User: The target is the MftR C-terminal domain-containing protein.

Target sequence: MDARTHTHTALAEDLKRIVGSRLIDPLDILFGAGEELRERLDRQAAEWAGTLLGEDDQAAAYTAIRLVSALYPGDGPFDPPPAWWGTPFGRAVFRRAGHPAASAVPFSVAAAVLGITRQGVHDLTVRGKLQRDPGGGVTVESVRARLGTRTQREESR

Starting minibinder: MSDELDDIEAFLLEILEALVKAVKKLDGDEEGEEKKRYAKRMIMFFKRRFSTPEFRRLVERFLRELE

Folding the sequences together gives this model.
């Protein structure tokens, strides 16, 4: 199985887990109404994963933003923990739509998104491969640019 | 090109339709009334966040079916 198929499968599984737990499990618990919906979610999650990983940047960004809006109803700014940004869905959101509430992120968030250590993020800033923000952390733009270039090698650690 | 439902709205409507069908099978006892109130709140939450005219129209129909 090639790397793109593995990435699609991981993202579709993550979407099934998130949507299932937030939207279907309550209906199943309260009404016993989950079985048919989970089968429909299986198909829909695969389609969303395809869109999020696809070549249409506008469709991918739109899908990312709309899924976050449907799944994460917050009273305040969208501010998930760093671990969330390391999930398949969190990485897809960052790559395709950026950070909806910030122009810079902590090193821990950048590390999670890039799949490297915080020391790796520090090394990339020293080498000029990521841009530090004057207010702290690294710029979302520079992290996205790093994600947007086709990487021939694993990121440094 | 149509600006009707997007695929997220279409999926949400399938969820809400299943919810409405499940609520209609409940007895009129207190537990059933509590579940009905939960269902109405969930429908109202998505109505507030998704304003596509067709989505709103279908969601409003679902709310009427639950009164």
């Amino acid at each position: 199985m090639d790397a793109r198929t593995h990435t699609h499968t991981a993202l579709a599984e993550d979407l099934k887990r998130i949507v299932g737990s937030r939207l279907i499990d309550p209906l199943d618990i309260l009404f016993g109404a989950g079985e048919e919906l989970r089968e429909r979610l299986d198909r829909q999650a695969a389609e969303w994963a395809g869109t999020l990983l696809g070549e249409d940047d506008q469709a991918a960004a739109y899908t990312a933003i709309r899924l976050v809006s449907a799944l994460y109803p917050g009273d305040g700014p969208f501010d998930p923990p760093p671990a969330w940004w390391g999930t398949p869905f969190g990485r897809a959101v960052f790559r395709r739509a950026g950070h909806p509430a910030a122009s810079a992120v902590p090193f821990s968030v950048a590390a999670a998104v890039l799949g490297i250590t915080r020391q790796g993020v520090h090394d990339l800033t020293v080498r000029g491969k990521l841009q530090r923000d004057p207010g702290g952390g690294v710029t979302v733009e520079s992290v996205r640019a790093r994600l947007g270039t086709r990487t021939q090698r694993e990121e440094s650690r | 090109m149509s600006d009707e439902l997007d695929d997220i709205e279409a999926f949400l409507l399938e969820i809400l339709e299943a919810l409405v069908k499940a609520v209609k099978k409940l007895d009129g006892d207190e537990e059933g009334e509590e579940k009905k109130r939960y269902a109405k709140r969930m429908i109202m939450f998505f109505k507030r966040r998704f304003s596509t005219p067709e989505f709103r129209r279908l969601v409003e129909r679902f709310l009427r079916e639950l009164e």

Model: Every structure and binding outcome here comes from computation rather than experiment.

User: Suppose someone swaps V23A into the binder. Is that a predicted upgrade for binding?

Model: No, more of a wash. Val23, on the binder's first helix, rests against target Phe31, while the shorter alanine only grazes that ring. The contact seems to matter little here, and the starting design remains the baseline.

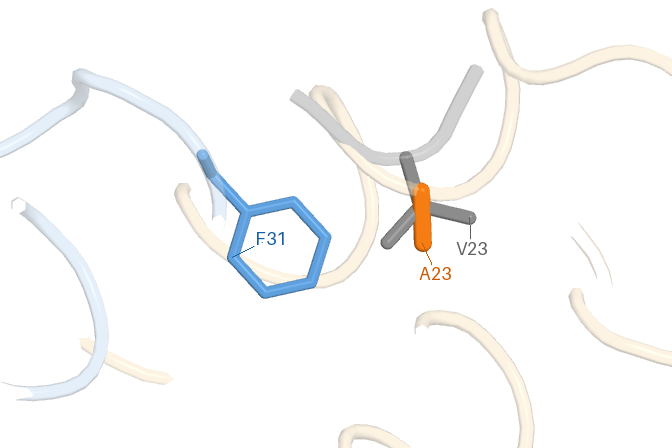
V23A beside target Phe31, with the old side chain gray, the new one orange and the target blue. Throughout, dashed lines are the polar contacts of just the one model drawn; the text goes by what most predictions agree on, which may be fewer bonds.

User: Is the D6L/D7I mutant predicted to lose or gain affinity relative to the baseline?

Model: It loses a great deal of predicted affinity. Binder Asp6, in the loop before the first helix, lies against target Tyr62, hydrogen-bonds to it and forms a salt bridge with target Arg66. Leucine keeps no stable contact. Binder Ile7 meets target Trp48 and Thr63 but gives up Asp7's hydrogen bond to Trp48. Losing these polar links probably outweighs the new packing.

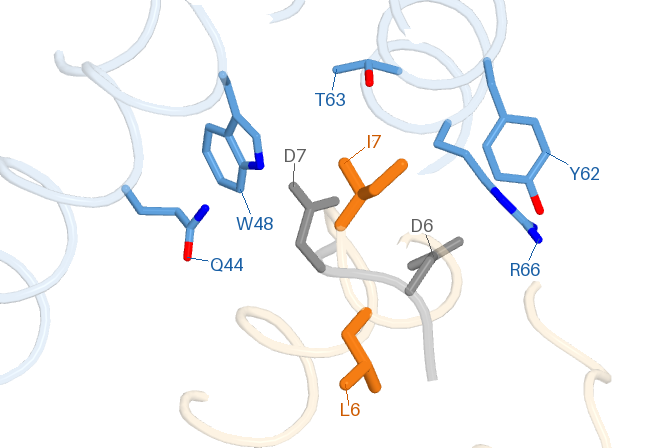
D6L/D7I among target Gln44, Trp48, Tyr62, Thr63 and Arg66.

User: Is the target expected to be bound less tightly after D7V/A22T?

Model: Yes, much less tightly in the predictions. Binder Val7 cannot make the side-chain hydrogen bond to target Trp48 and hardly reaches it. Farther along the helix, Thr22 keeps alanine's contact with target Phe31, while binder Ala18 loses target Leu37. The missing hydrogen bond may contribute, but the edits' effects cannot be separated.

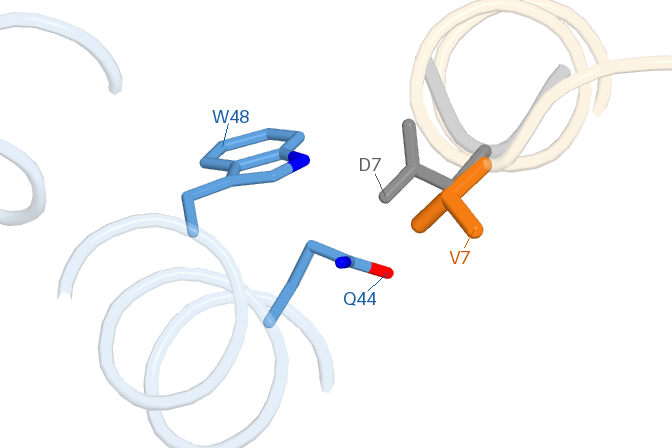
D7V near target Gln44 and Trp48.

User: Should the I8D/R49Y mutant be expected to bind worse than the baseline?

Model: Yes, it is predicted to bind far worse, and it cannot be placed reliably on the target. The first helix's Ile8 normally nestles among target Trp48, Thr63, Arg66 and Leu67, where burying a carboxylate is probably costly. The second helix's Arg49, which hydrogen-bonds to the backbone of target Ser69 and touches Pro73, is also replaced, so either edit could be responsible.

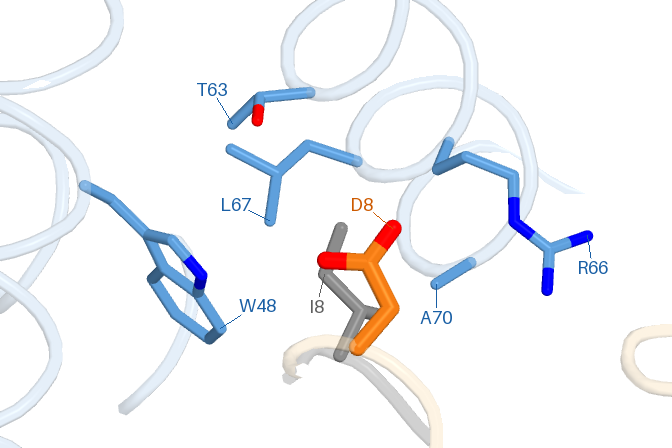
I8D laid onto the earlier design's pose, among target Trp48, Thr63, Arg66, Leu67 and Ala70.

User: Suppose F11H is present. Does the modelled design become a poorer binder?

Model: Yes, a far poorer one by prediction, with no dependable bound arrangement. Phe11 projects from the first helix into a pocket lined by target Val19, Arg40, Leu41, Gln44 and Trp48. Histidine is aromatic too, but smaller and more polar, which suggests that the pocket needs a hydrophobic ring.

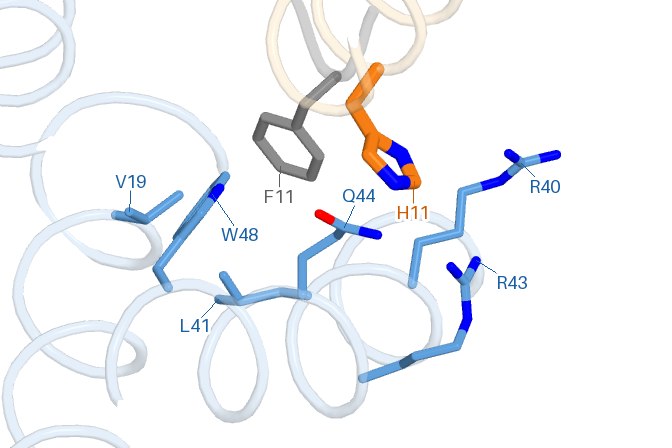
F11H among target Val19, Arg40, Leu41, Gln44 and Trp48.

User: Would D7L/E14F be a gain or a loss for predicted binding?

Model: Neither one, so the baseline stays. Binder Leu7 loses the hydrogen bond to target Trp48. On the same helix, Phe14 trades Glu14's salt bridge with target Arg40 for packing across Glu36, Leu37 and Arg40, and binder Ala18 parts from target Leu37. The ring may offset a cost at position 7, or both edits may be mild.

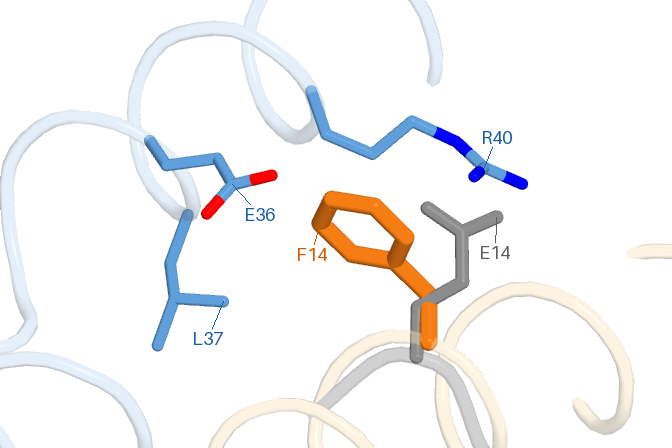
E14F beside target Glu36, Leu37 and Arg40.

User: Suppose someone swaps in F45Y/R49Q. Is that an upgrade in computed binding?

Model: No, more of a wash. On the second helix, Gln49 gives up arginine's hydrogen bond to the backbone of target Ser69. Binder Tyr45 makes one to that same residue while keeping its ring against target Pro73, so one bond plausibly substitutes for the other. Binder Leu12 and Phe50 also pick up target Ala70 and Ser69, respectively. Neither edit is kept.

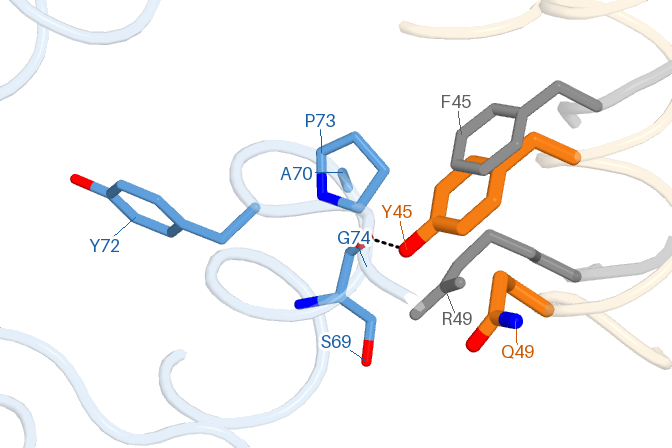
F45Y/R49Q near target Ser69, Ala70, Tyr72, Pro73 and Gly74.

User: Does the F11Y mutant lose or gain predicted affinity?

Model: It loses predicted affinity. Binder Tyr11 adds a hydrogen bond to the backbone of target Leu37 but loses contact with Val19 and Gln44 of the pocket, and binder Met42 leaves target Leu27. As with histidine, a more polar ring seems to suit this site less well, even when it finds a bonding partner.

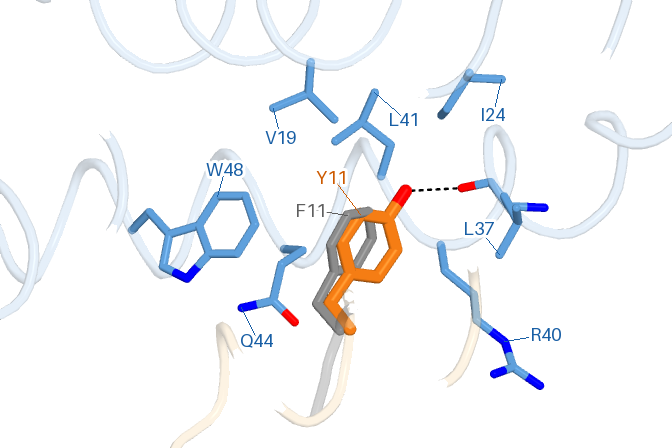
F11Y among target Val19, Leu37, Arg40, Leu41, Gln44 and Trp48.

User: Is the target predicted to be held less tightly after F46W?

Model: Yes, less tightly in the model. On the second helix, Trp46 leans on target Leu23 just as phenylalanine does, and binder Arg49 even gains a hydrogen bond to the backbone of target Gly74. The contacts do not explain the decline.

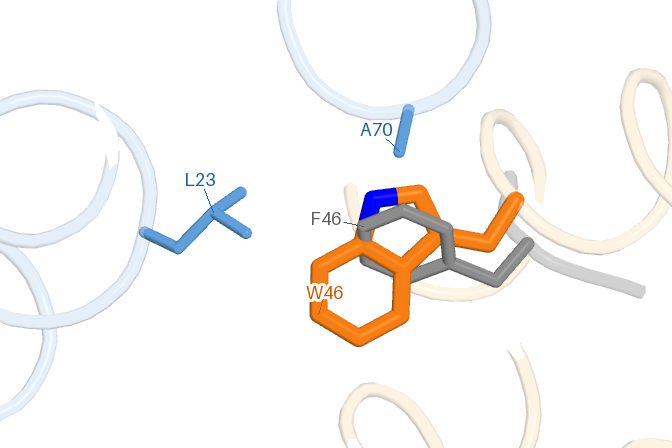
F46W beside target Leu23 and Ala70.

User: Is the D7S mutant expected to bind worse than the baseline?

Model: No, it is predicted to bind better, and it becomes the baseline. Binder Ser7 preserves the hydrogen bond to target Trp48, and binder Phe50 gains contact with target Ser69. A small neutral hydroxyl may supply that bond at a lower cost of shedding water than a charged carboxylate.

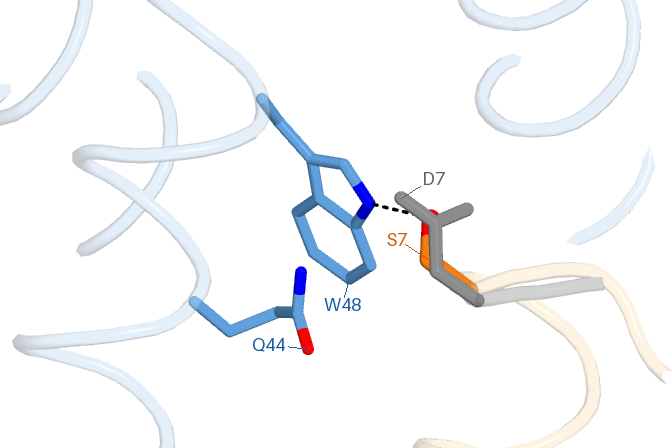
D7S next to target Gln44 and Trp48.

User: Suppose F50S is added. Does that make a poorer binder in the predictions?

Model: Yes, the predictions give a poorer one. Phe50, in the loop after the second helix, covers target Arg66, Ser69 and Ala70, whereas serine makes no lasting contact. Binder Ile8 and Phe46 lose target Thr63 and Ala70, respectively, and binder Arg49 loses its hydrogen bond to target Ser69. The ring seems to help seat its neighbors.

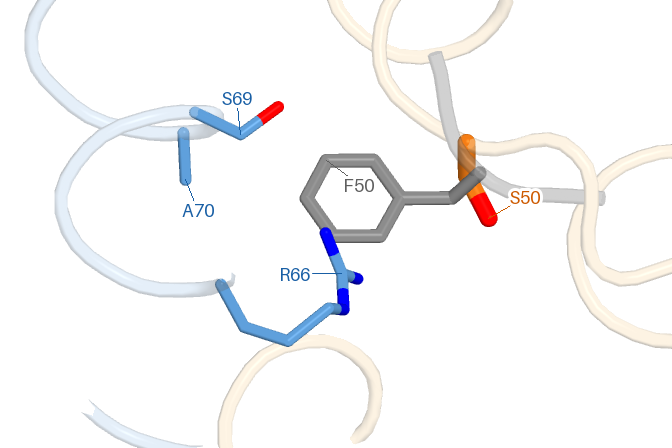
F50S near target Arg66, Ser69 and Ala70.

User: Would Y38N/F45M be a computed gain or loss for binding?

Model: A large computed loss. Both sites lie on the second helix. Tyr38 rests on target Leu30, which the shorter asparagine fails to hold, and binder Met42 loses target Leu27. Binder Met45 still reaches target Pro73. That points toward position 38, though two rings disappear together and neither edit is isolated.

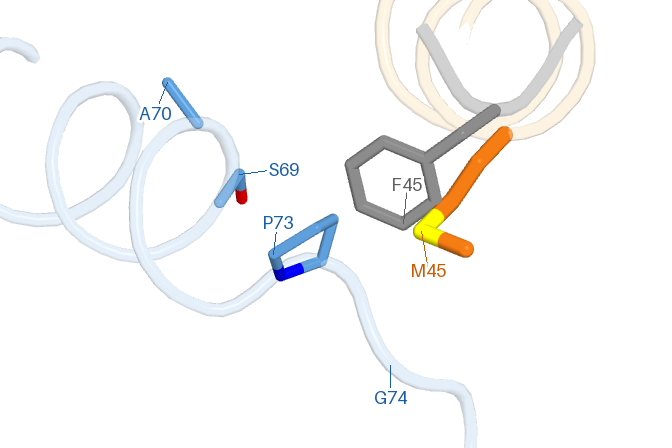
F45M beside target Ser69, Ala70, Pro73 and Gly74.

User: Suppose someone swaps in V23A/T52V. Is that a modelled upgrade?

Model: No, a downgrade in modelled binding. Binder Ala23 again only skims target Phe31, and Val52 loses loop residue Thr52's faint contact with target Arg66. Binder Tyr38 gains target Phe31, while binder Phe50 loses target Ser69. V23A alone is neutral in the starting design, so T52V or the combination may be responsible, but the contacts offer no clear reason.

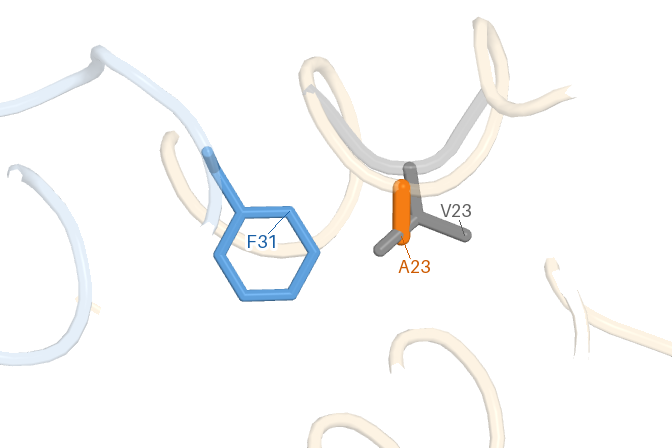
V23A next to target Phe31.

User: Is D6L/E9D expected to lose or gain affinity against the baseline?

Model: It is expected to lose affinity sharply. On the first helix, Asp9 retains glutamate's salt bridge with target Arg66, but binder Leu6 abandons target Tyr62 and Arg66. Binder Phe46, Arg49 and Phe50 also lose contacts around target Ser69 and Ala70. Both mutants containing D6L fare badly, which suggests that Asp6 matters, although it is never changed alone.

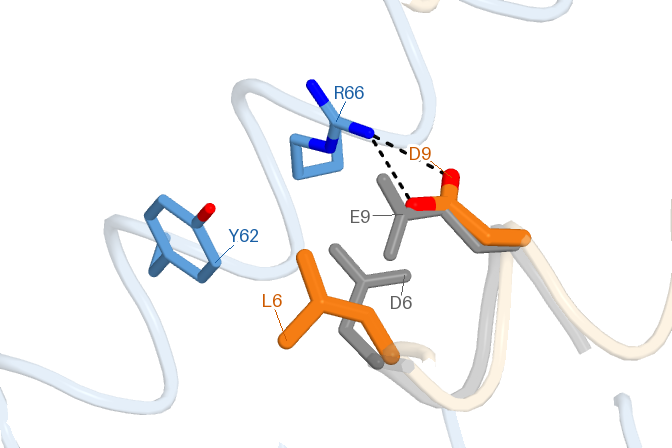
D6L/E9D beside target Tyr62 and Arg66.

User: Do the predictions have the target bound less tightly after A22E?

Model: No, they have it bound about equally tightly, and the baseline stands. Binder Glu22 keeps target Phe31 and extends to Ala33. Binder Leu12, Ile15 and Tyr38 gain target Ala70, Leu27 and Pro26, respectively, while binder Ala18 loses target Leu37. Broader contact does not guarantee a better design.

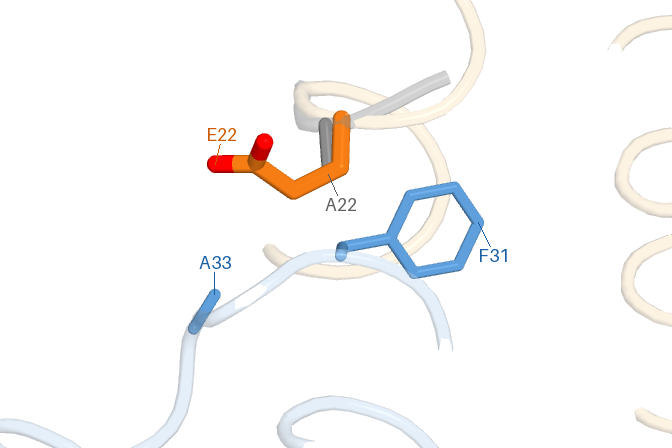
A22E beside target Phe31 and Ala33.

User: Should I expect I8N/V23Y to bind worse than the baseline?

Model: Yes, far worse by prediction, and its position on the target is uncertain. Binder Asn8 puts a polar amide where isoleucine fits against target Trp48 and Leu67, echoing the aspartate mutant. Both results fit a need for a hydrophobic side chain there, though the bulkier binder Tyr23 could also interfere near target Phe31.

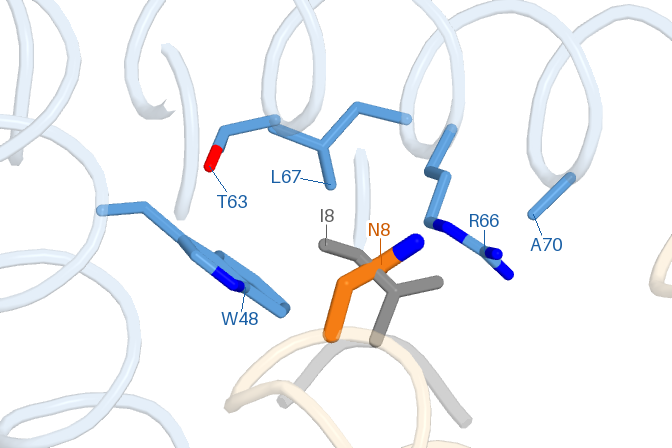
I8N among target Trp48, Thr63, Arg66, Leu67 and Ala70.

User: Suppose E14D/F50S is present. Is this predicted to be a poorer binder?

Model: Yes, it is predicted to be poorer. Binder Asp14 keeps the salt bridge with target Arg40 but no longer lies along its side chain, and binder Ser50 again leaves its patch uncovered. Binder Phe11 and Phe46 lose target Gln44 and Ala70, respectively. F50S is harmful alone, so E14D need not add any cost.

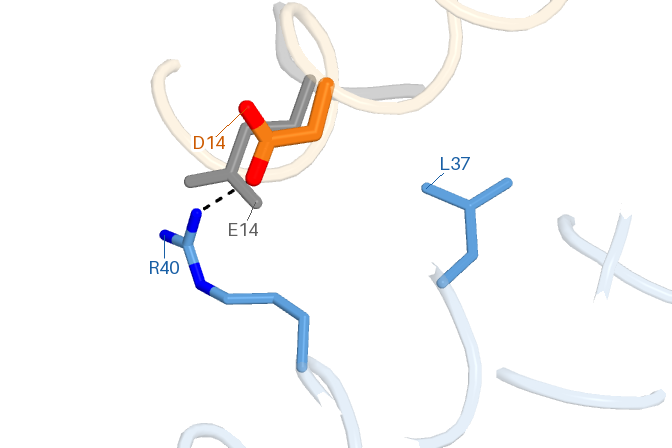
E14D near target Leu37 and Arg40.

User: Would L19F/A22E be a predicted gain or loss for binding?

Model: A predicted gain, and both edits join the baseline. On the first helix, Phe19 keeps leucine's contacts with target Leu27 and Phe31 and adds Pro26, while binder Glu22 again reaches target Ala33. Among other shifts, binder Ala18 moves from target Leu37 to Leu27, which binder Met42 releases. Since A22E alone is neutral, the larger ring covering this hydrophobic patch probably drives the gain, perhaps with help from Glu22.

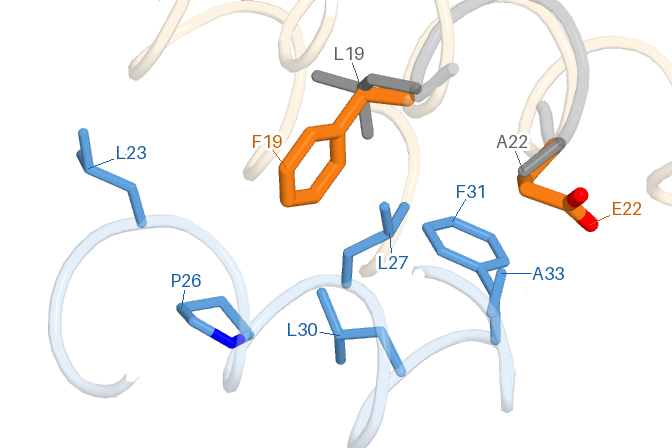
L19F/A22E among target Leu23, Pro26, Leu27, Leu30, Phe31 and Ala33.

User: Suppose someone swaps in S7A/F46L. Is that an upgrade for predicted binding?

Model: No, a large predicted downgrade. Binder Ala7 lacks the hydroxyl that bonds to target Trp48. Binder Leu46 loses target Leu23 and scarcely brushes Ala70, both of which phenylalanine covers, and binder Phe11 slips from target Val19. Either edit, or both, could account for the drop.

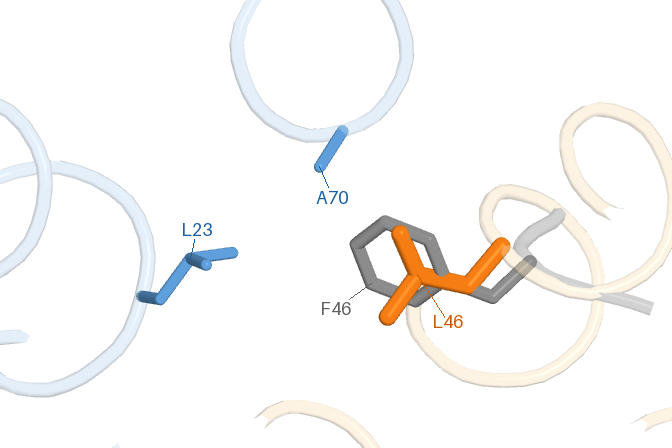
F46L next to target Leu23 and Ala70.

User: Which design comes out best overall?

Model: The one carrying D7S/L19F/A22E, which has a confidently modelled interface and is predicted to bind better than the start.

Final sequence: MSDELDSIEAFLLEILEAFVKEVKKLDGDEEGEEKKRYAKRMIMFFKRRFSTPEFRRLVERFLRELE

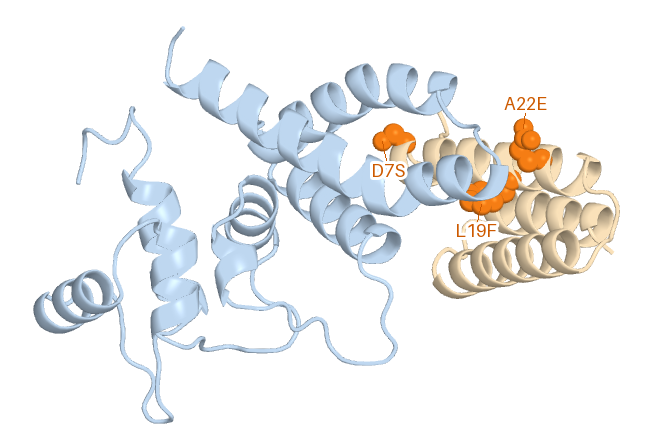
The whole final complex, with the target pale blue, the binder pale orange and side chains that differ from the start as orange spheres.

User: What does this target want from a binder?

Model: The predictions favor hydrophobic anchors along the first helix: Ile8 against target Trp48 and Leu67, Phe11 among target Val19, Leu41 and Trp48, and Phe19 across target Pro26, Leu27 and Phe31. They also favor phenylalanine at binder positions 46 and 50, covering target Leu23 and the surface around Ala70, and probably binder Tyr38 against target Leu30.

For polar contacts, they favor a small neutral hydrogen-bonding serine at binder position 7 beside target Trp48, and apparently an acidic Asp6 facing target Tyr62 and Arg66, with binder Glu9 also pairing with that arginine. Binder positions 14, 22 and 23 tolerate some change, as do 45 and 49 together.

The edits to avoid, on these predictions, are polar replacements at binder positions 8 and 11, tryptophan at 46 and serine at 50. Combined edits also caution against shrinking 38 or 46 and against nonpolar residues at 6 or 7, although Leu7 is tolerated alongside Phe14.